Designing a nanobody against the Vsr endonuclease

The target is the bacterial DNA mismatch endonuclease Vsr: MADIKGKDTKPEMILRKGLHRLGFRYRLHDRNLPGKPDMVFPRYKAVIFAYGCFWNGHSCHLFKWPSSSEEIWHTKIERNMKVDKQNIIWLQEMGWRTGIVWECALKGKYKINREEVIELCAQWLQTTDMTSIEIGGQC

The starting nanobody, numbered sequentially along its chain: QVQLQESGGGLVQAGGSLRLSCAASGSIYDSDPMGWYRQAPGKQREFVAISADGETLYAGSVKGRFTISRDNAKNTVYLQMNSLEPEDTAVYYCNVRDGDGEYWGQGTQVTVSA

Predicted structure:
């Protein structure tokens, strides 16, 4: 199935389709870049990550730290957070602008209108003197 | 709101297998965590397995014996339990987090006899 309406739509797919519709072109998951960013925009020297709140430990209503009895789970999230942070640092040292869109921006009770999130990304891409953007839900 | 219905529990001899199912009502994204917990008599509820965004994580006591899987088209998560031991005896609960909250099933009893 090429597109499942309102069901199983990942935040990454919402962003990809929206930005493509606005005329942006990008590479997907470039293996030569730290973190294999979800979208790579060479024209703007920019990358965008679509982060899940659960596995990446976002401080929002979608995420709750596991109890101490779930140490394997806690350790996995801590490692993912460290890796994410290091990848952003490396990308910026290589001269890339870095955007992050958290899952909670696009689903759940604090979500932002999808077109507004897409437009924020588009505006940031075109504003080349802004090194980074981070978009989360409106809690 | 999400409602959860577990099935597949029962009585089985040690070394046997069971497959649990949990069907969720409403819209569930691939990125929404779905998982299994269990509670034995007199013990606290403990983590068994979870799946989100195509990744899985297992409690050490079940790794290699249990397999979580999901069918996103059916909004259903499964737990294949192999090589069952009496220590696996518990009520098994389905858990889902959908962006608005955390939801639990009513539980399904699994009993493993020696």
């Amino acid at each position: 199935m090429a597109d499942i309406k309102g069901k199983d739509t990942k935040p990454e797919m919402i962003l990809r389709k929206g930005l493509h519709r606005l005329g942006f072109r990008y590479r997907l998951h470039d293996r030569n870049l730290p973190g294999k960013p979800d979208m790579v925009f060479p024209r703007y020297k920019a990358v965008i990550f679509a982060y899940g709140c659960f596995w990446n430990g976002h401080s929002c209503h979608l995420f709750k730290w596991p109890s101490s009895s779930e140490e394997i789970w806690h350790t996995k999230i801590e490692r993912n957070m460290k890796v994410d942070k290091q990848n952003i640092i490396w990308l910026q040292e290589m001269g890339w602008r870095t955007g992050i869109v958290w899952e909670c921006a696009l689903k759940g009770k604090y979500k932002i209108n999808r077109e507004e999130v897409i437009e924020l990304c588009a505006q940031w891409l075109q504003t080349t003197d802004m090194t980074s953007i981070e978009i989360g839900g409106q809690c | 709101q999400v409602q959860l219905q577990e099935s597949g529990g029962g009585l089985v001899q040690a070394g046997g297998s069971l497959r649990l199912s949990c069907a969720a009502s409403g819209s569930i994204y691939d990125s929404d965590p779905m998982g299994w917990y269990r509670q034995a008599p007199g013990k606290q509820r403990e983590f068994v397995a979870i799946s989100a965004d195509g990744e899985t994580l297992y409690a050490g006591s079940v790794k290699g014996r249990f397999t979580i899987s999901r069918d996103n088209a059916k909004n259903t998560v499964y737990l294949q339990m192999n090589s069952l031991e009496p220590e696996d005896t518990a009520v098994y609960y389905c858990n889902v987090r959908d962006g608005d909250g955390e939801y639990w099933g009513q539980g399904t009893q699994v009993t493993v006899s020696a």

All structures and outcomes here are computed predictions, and none has been tested by experiment.

Step 1. Suppose someone claims that E55->D/L57->F/G99->E would impair recognition of the target. Is that true?

Prediction: true, recognition suffers. In the starting design, our first parent sequence, CDR2 residue E55 lies against target W55 and forms a salt bridge with target K76. Nearby, binder L57 contacts target W55, I72 and W73, while G99 in CDR3 makes a backbone hydrogen bond to target H61. The variant has no reliable pose, so contacts cannot tell us which edit matters. The parent sequence stays.

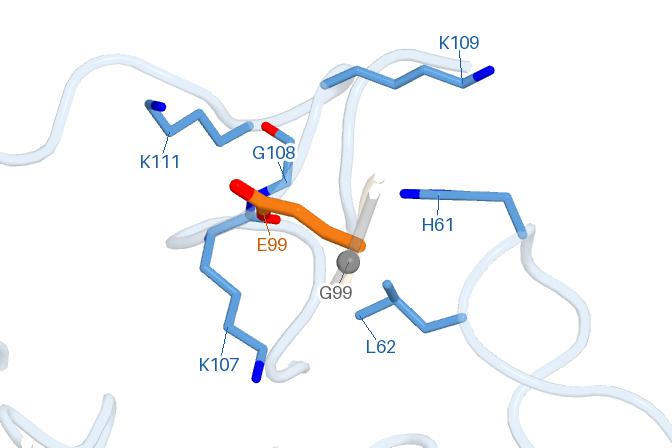
G99->E is laid onto the parent's pose near target H61, L62 and K109, with old side chains gray, new ones orange and target residues blue. These views use one predicted model apiece and draw its polar contacts as dashes; the discussion ignores those that don't recur across predictions.

Step 2. Is binding stronger or weaker with L57->F/R97->L?

Prediction: weaker. Both original residues rest against target W73, L57 from CDR2 and R97 from CDR3. The edits add an aromatic ring and remove a positive charge, which sounds reasonable beside a tryptophan, yet no dependable complex emerges to explain the loss. The pair is set aside.

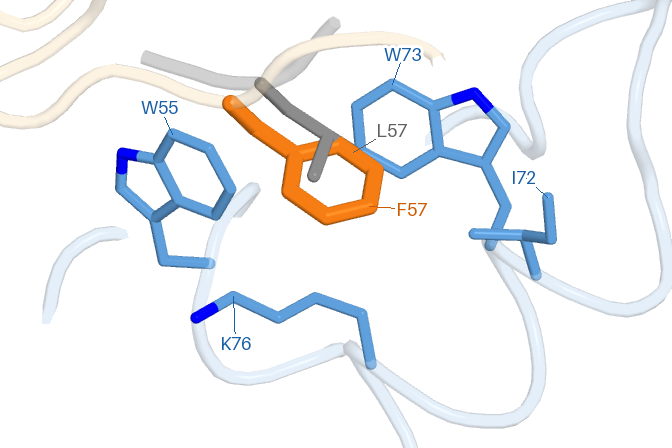
L57->F is shown with target W55, I72, W73 and K76.

Step 3. Would you keep L57->F/G99->E or drop it?

Prediction: drop it, because binding suffers. This repeats step 1 with the binder's E55 left intact, so shortening that residue cannot be the whole explanation there. The placement is again uncertain, and we cannot see what becomes of the contacts of binder positions 57 and 99.

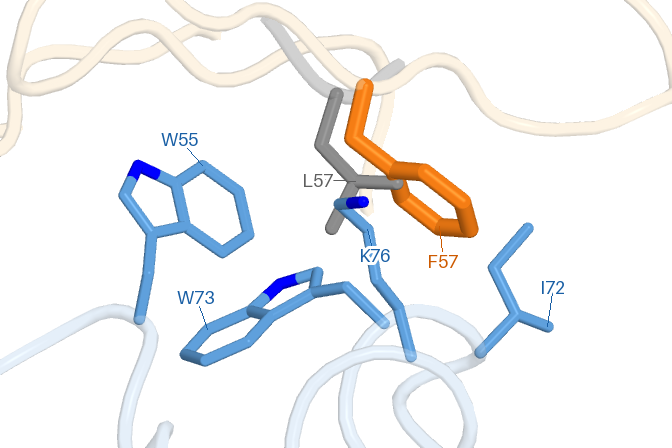
L57->F appears beside target W55, I72, W73 and K76.

Step 4. Judge Y29->F/Y58->F: does binding drop?

Prediction: no, it holds about steady. Each edit removes a tyrosine hydroxyl. In CDR1, F29 lies against target D8 and K107 just as Y29 does, and CDR2 position 58 only grazes target I72 either way. Neither hydroxyl seems to contribute much in this pose. With nothing gained, the parent sequence stays.

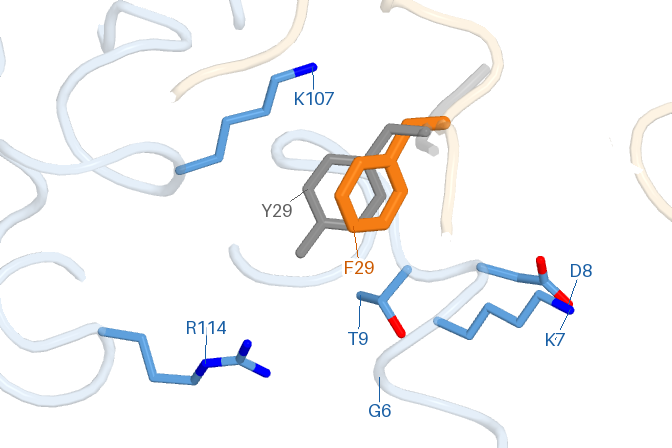
Y29->F is shown among target G6, D8, T9 and K107.

Step 5. True or false: Y29->D/S31->D would impair recognition of the target?

Prediction: false, recognition is about unchanged. Binder D29 replaces the ring's packing with a salt bridge to target K107. Its CDR1 neighbor at 31 gives up serine's hydrogen bonds to target E103 and K107 and only brushes target K10, while binder A52 gains contact with target F54. Gains and losses may roughly cancel, and the edits are not carried forward.

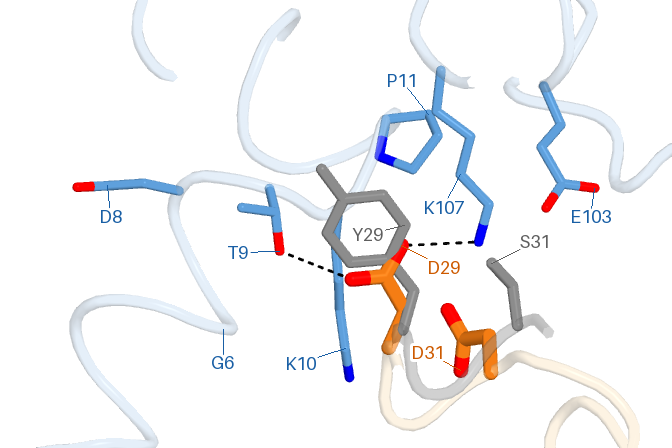
Y29->D and S31->D are shown with target D8, K10, E103 and K107.

Step 6. Which word fits binding with S27->T/L57->M/R97->A, stronger or weaker?

Prediction: weaker. CDR1 residue S27 has no lasting contact in the parent sequence, but binder L57 and R97 both touch target W73. A flexible methionine and a short alanine may cover that ring less well, though without a trustworthy pose this is conjecture. We keep the parent sequence.

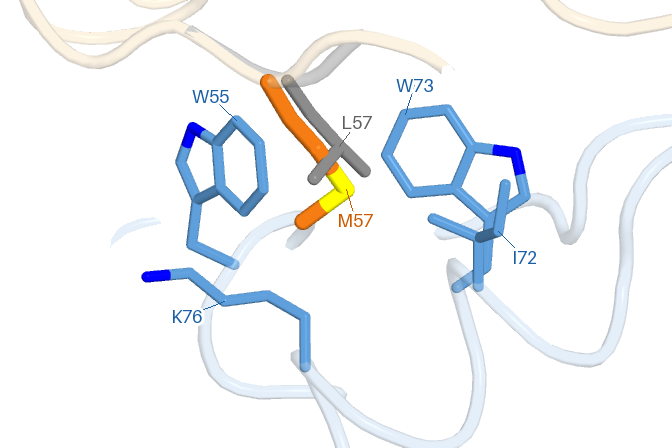
L57->M is shown against target W55, I72, W73 and K76.

Step 7. Should L57->F/R97->L/G99->E be kept or dropped?

Prediction: keep it, as binding improves greatly. The nanobody shifts its pose. Its F57 retains leucine's contacts with target W55, I72 and W73 and also reaches K76. Binder position 97 leaves target W73 for P66, a nonpolar partner suited to leucine. Where G99 offered only a backbone hydrogen bond, E99 hydrogen bonds to target H61 and the backbone of K109, lies against H61 and L62, and bonds through its own backbone to K64.

Elsewhere, binder S27 and Y29 reach target K5, and framework Y37 meets target S68. Binder D32 is no longer close to the like charge of target E103. The shift costs binder E55 its salt bridge and framework F47 its contact with target E70.

Steps 2 and 3 each contain two of these edits, and both lose ground. The CDR3 edits therefore appear to need each other, at least alongside F57, perhaps because the new pose requires both. This variant becomes the parent sequence.

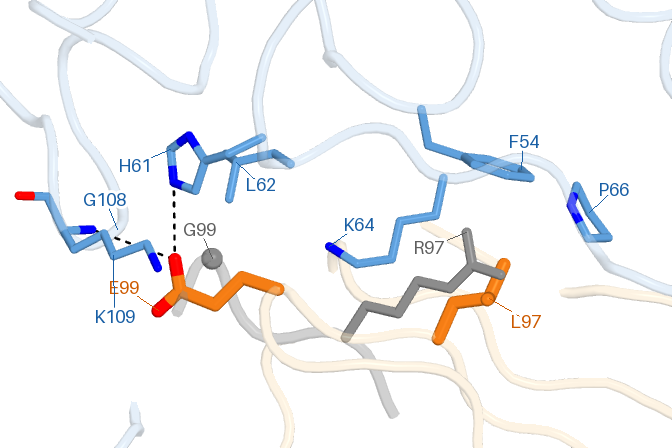
G99->E and R97->L are shown with target H61, L62, K64, P66 and K109.

Step 8. Does binding drop with S31->M/D98->Q?

Prediction: yes, sharply. Binder S31 hydrogen bonds to target E103 and K107, and D98 in CDR3 has a salt bridge to target K5 and a backbone hydrogen bond to K64. Methionine lacks serine's hydroxyl and glutamine lacks aspartate's charge. Either loss could matter, but no credible pose remains to distinguish them. Both edits are discarded.

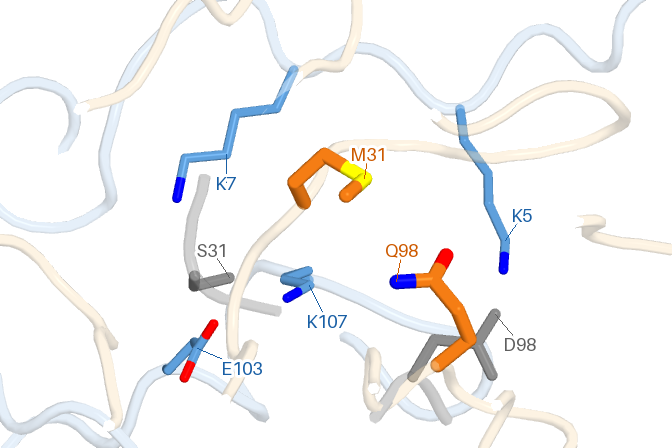
S31->M and D98->Q are laid onto the parent's pose near target K5, K7, E103 and K107.

Step 9. Y29->N/D100->Y/G101->T would impair recognition of the target. Do you agree?

Prediction: you should, since recognition is severely impaired. Binder Y29 rests on target K5, G6 and K107. In CDR3, D100 forms a salt bridge with target K5, and G101 skims target K64. The edits remove a ring and a charge near the same lysine and probably stiffen the loop. The pose becomes unreliable, leaving the blame unassigned and the parent sequence unchanged.

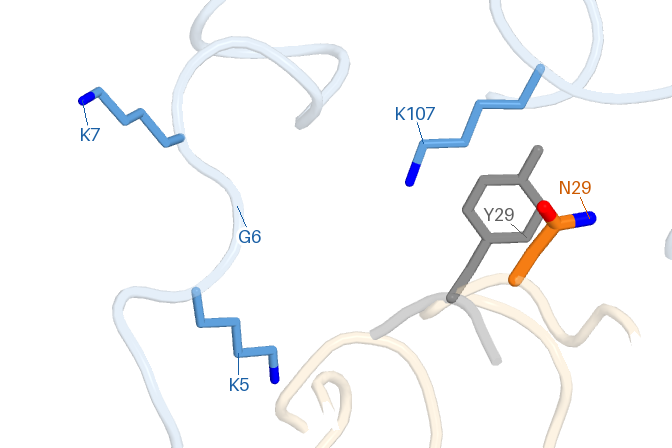
Y29->N is shown with target K5, G6, K7 and K107.

Step 10. Do you expect stronger or weaker binding from A52->F/T56->V?

Prediction: much weaker. In CDR2, A52 sits against target W55 and hydrogen bonds to it through the backbone, whereas T56 hardly reaches it. A backbone bond needs a close approach, which a bulky ring might prevent. The variant has no settled pose to confirm this, and it is dropped.

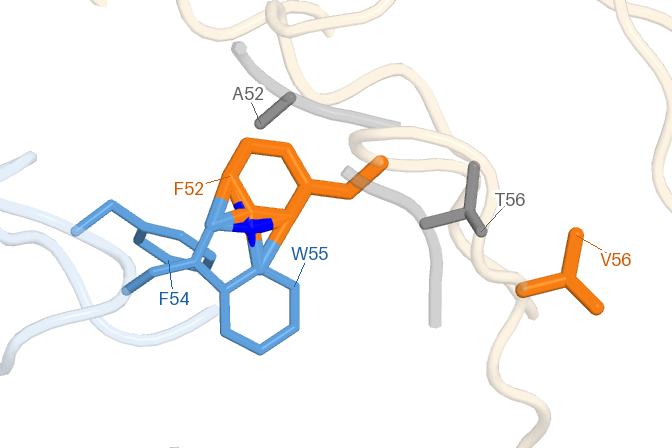
A52->F and T56->V are shown beside target F54 and W55.

Step 11. Is Y29->E/I50->L/A52->W one to keep or one to drop?

Prediction: one to drop, with far poorer binding. Binder Y29 loses the ring that lies on target K5, G6 and K107, while CDR2 residue I50 changes shape beside target W55 and W73. Binder position 52 again grows much larger. Crowding there would fit step 10, but with three edits and no convincing pose it remains an inference.

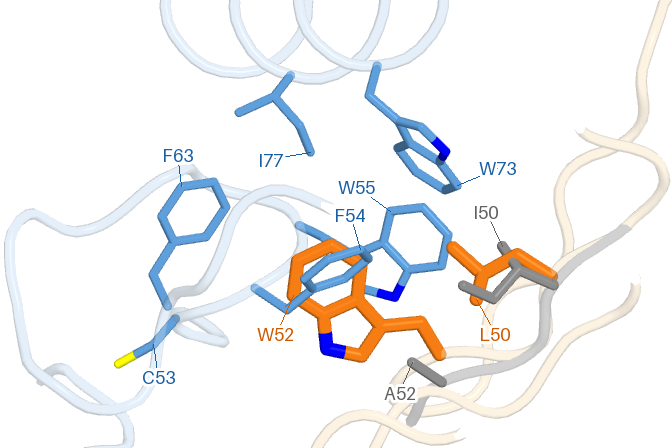
A52->W and I50->L are laid onto the parent's pose near target F54, W55 and W73.

Step 12. Consider P33->S/G101->Y: does binding fall?

Prediction: yes, steeply. CDR1 residue P33 rests on target F54, and serine offers that ring less nonpolar surface while loosening the backbone. Binder G101, only lightly touching target K64, may matter for its flexibility. No clear pose separates these possibilities, and the parent sequence stays.

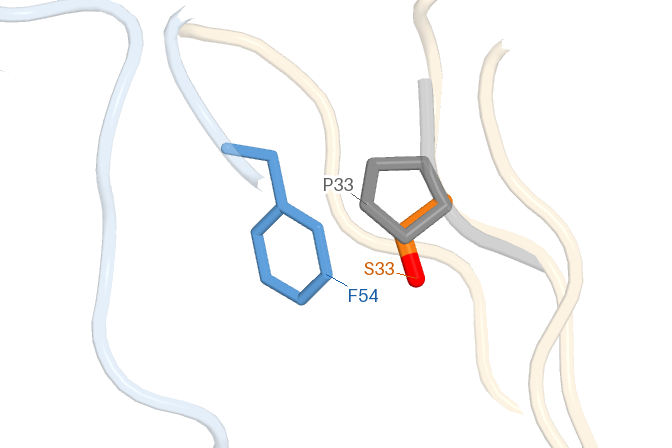
P33->S is laid onto the parent's pose next to target F54.

Step 13. Is it true that I28->L/D30->N would impair recognition of the target?

Prediction: not true, recognition improves. Neither CDR1 residue has a steady contact in the parent sequence. Now L28 grazes target K5 and G6, and N30 lies against target D8 with a backbone hydrogen bond to it. Removing a negative charge plausibly lets the loop approach that aspartate. Binder Y29 also gains packing and a hydrogen bond at the backbone of target G108, and binder L97 meets target F54. The edits share the credit and form the new parent sequence.

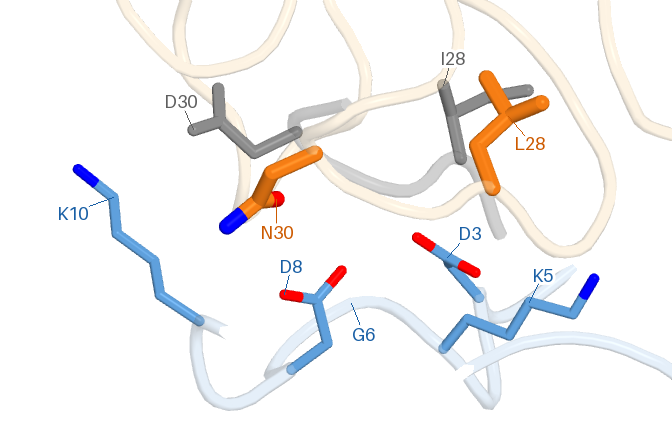
D30->N and I28->L are shown with target K5, G6, D8 and K10.

Step 14. Pick the word for binding with L28->V/I50->V: stronger or weaker?

Prediction: weaker. Binder I50 now spans target F54 and W73, but the shorter valine reaches only W73. Binder V28 brushes target K7 instead of K5 and G6. Binder S27 and Y29 lose target K5, Y29 loses its bond to target G108, and binder D53 comes near the like charge of target E103. Both shortenings may loosen the fit, and neither is kept.

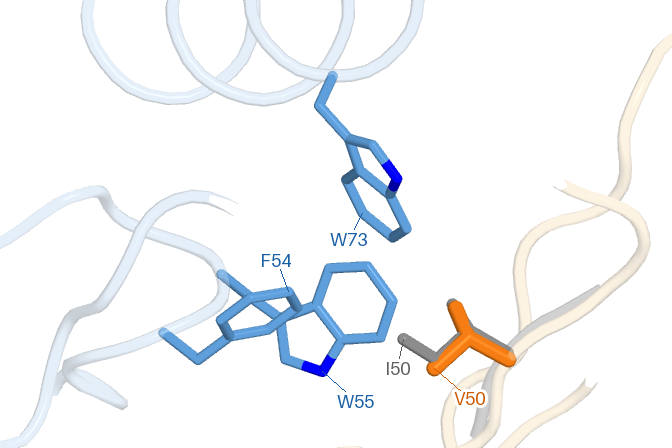
I50->V is shown with target F54, W55 and W73.

Step 15. Would you keep or drop L28->I/E99->L?

Prediction: drop it, for binding suffers badly. Binder E99 lies against target H61, L62 and G108 and hydrogen bonds to H61, K64 and K109. Leucine cannot make side-chain hydrogen bonds, and no well-defined pose survives. Because I28 is compatible with the pose in step 7, losing the glutamate is the likelier cause.

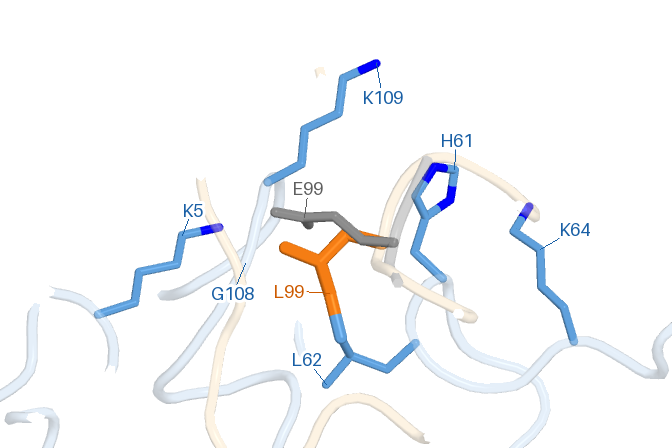
E99->L is shown with target H61, L62, K64, G108 and K109.

Step 16. Judge A52->D/L97->F/G101->W: does binding drop?

Prediction: yes, by a large margin. The edits put a charge at binder 52 against target W55, enlarge binder 97 beside target F54, and replace the CDR3 glycine near target K64 with tryptophan. Any of these could disturb a close fit, and the uncertain pose cannot say which. The parent sequence stays.

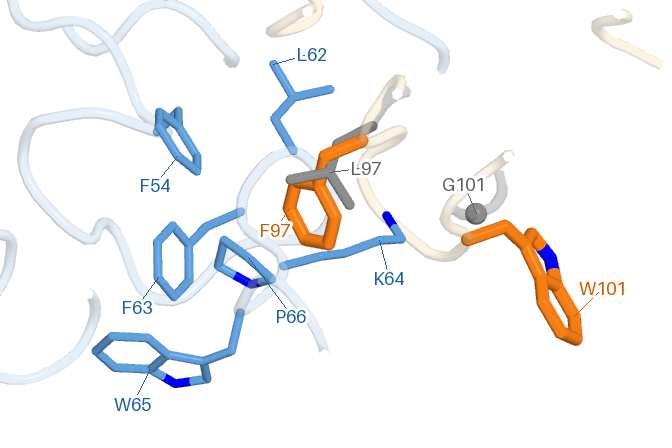
L97->F and G101->W are laid onto the parent's pose near target F54, K64, W65 and P66.

Step 17. Y29->F/F57->L would impair recognition of the target. True?

Prediction: true, and severely so. Binder F29 keeps target D8, K107 and G108 but loses K5 and the hydrogen bond to G108's backbone. The hydroxyl that seems dispensable in step 4 has a partner in this parent sequence. Binder L57 keeps target I72, W73 and K76 but no longer touches W55. Framework Y37 and R45 also lose hydrogen bonds to target W73 and S68, and binder L97 leaves target F54. Both edits may contribute, and neither is carried forward.

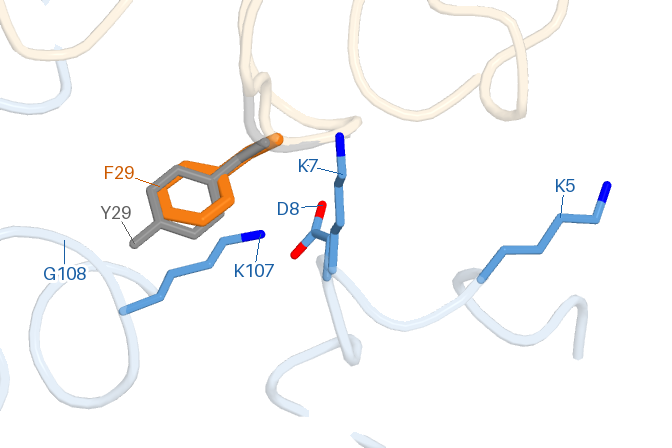
Y29->F is shown with target K5, D8, K107 and G108.

The best design is the one from step 13, carrying I28->L/D30->N/L57->F/R97->L/G99->E. It has a confidently modelled interface and is predicted to bind far better than the start.

Its sequence is: QVQLQESGGGLVQAGGSLRLSCAASGSLYNSDPMGWYRQAPGKQREFVAISADGETFYAGSVKGRFTISRDNAKNTVYLQMNSLEPEDTAVYYCNVLDEDGEYWGQGTQVTVSA

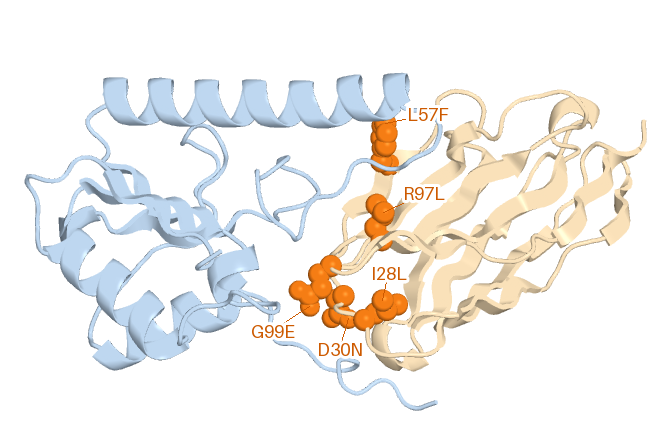
The whole final complex shows the target in pale blue and the binder in pale orange, with side chains that differ from the start as orange spheres.

So what does this target want? The predictions favor nonpolar cover for its aromatic residues F54, W55 and W73, supplied by binder P33, F47, I50, L97 and a phenylalanine at 57, with a small alanine at 52. They favor glutamate at binder 99, introduced together with L97 and F57, to bond with target H61, K64 and K109. In CDR1 they favor tyrosine at 29 to reach target G108, leucine at 28 paired with neutral asparagine at 30 beside target D8, and serine at 31 for target E103 and K107. Binder Y37, R45 and E102 add hydrogen bonds to target W73, S68 and S67, respectively.

The predictions argue against bulk or charge at binder 52, replacing G101, shortening 28 and 50, removing the acids at 98, 99 and 100, and trimming the side chains at 29 and 57 once this pose is established. Each warning comes from combined edits, so it is a caution about that position and falls short of proof.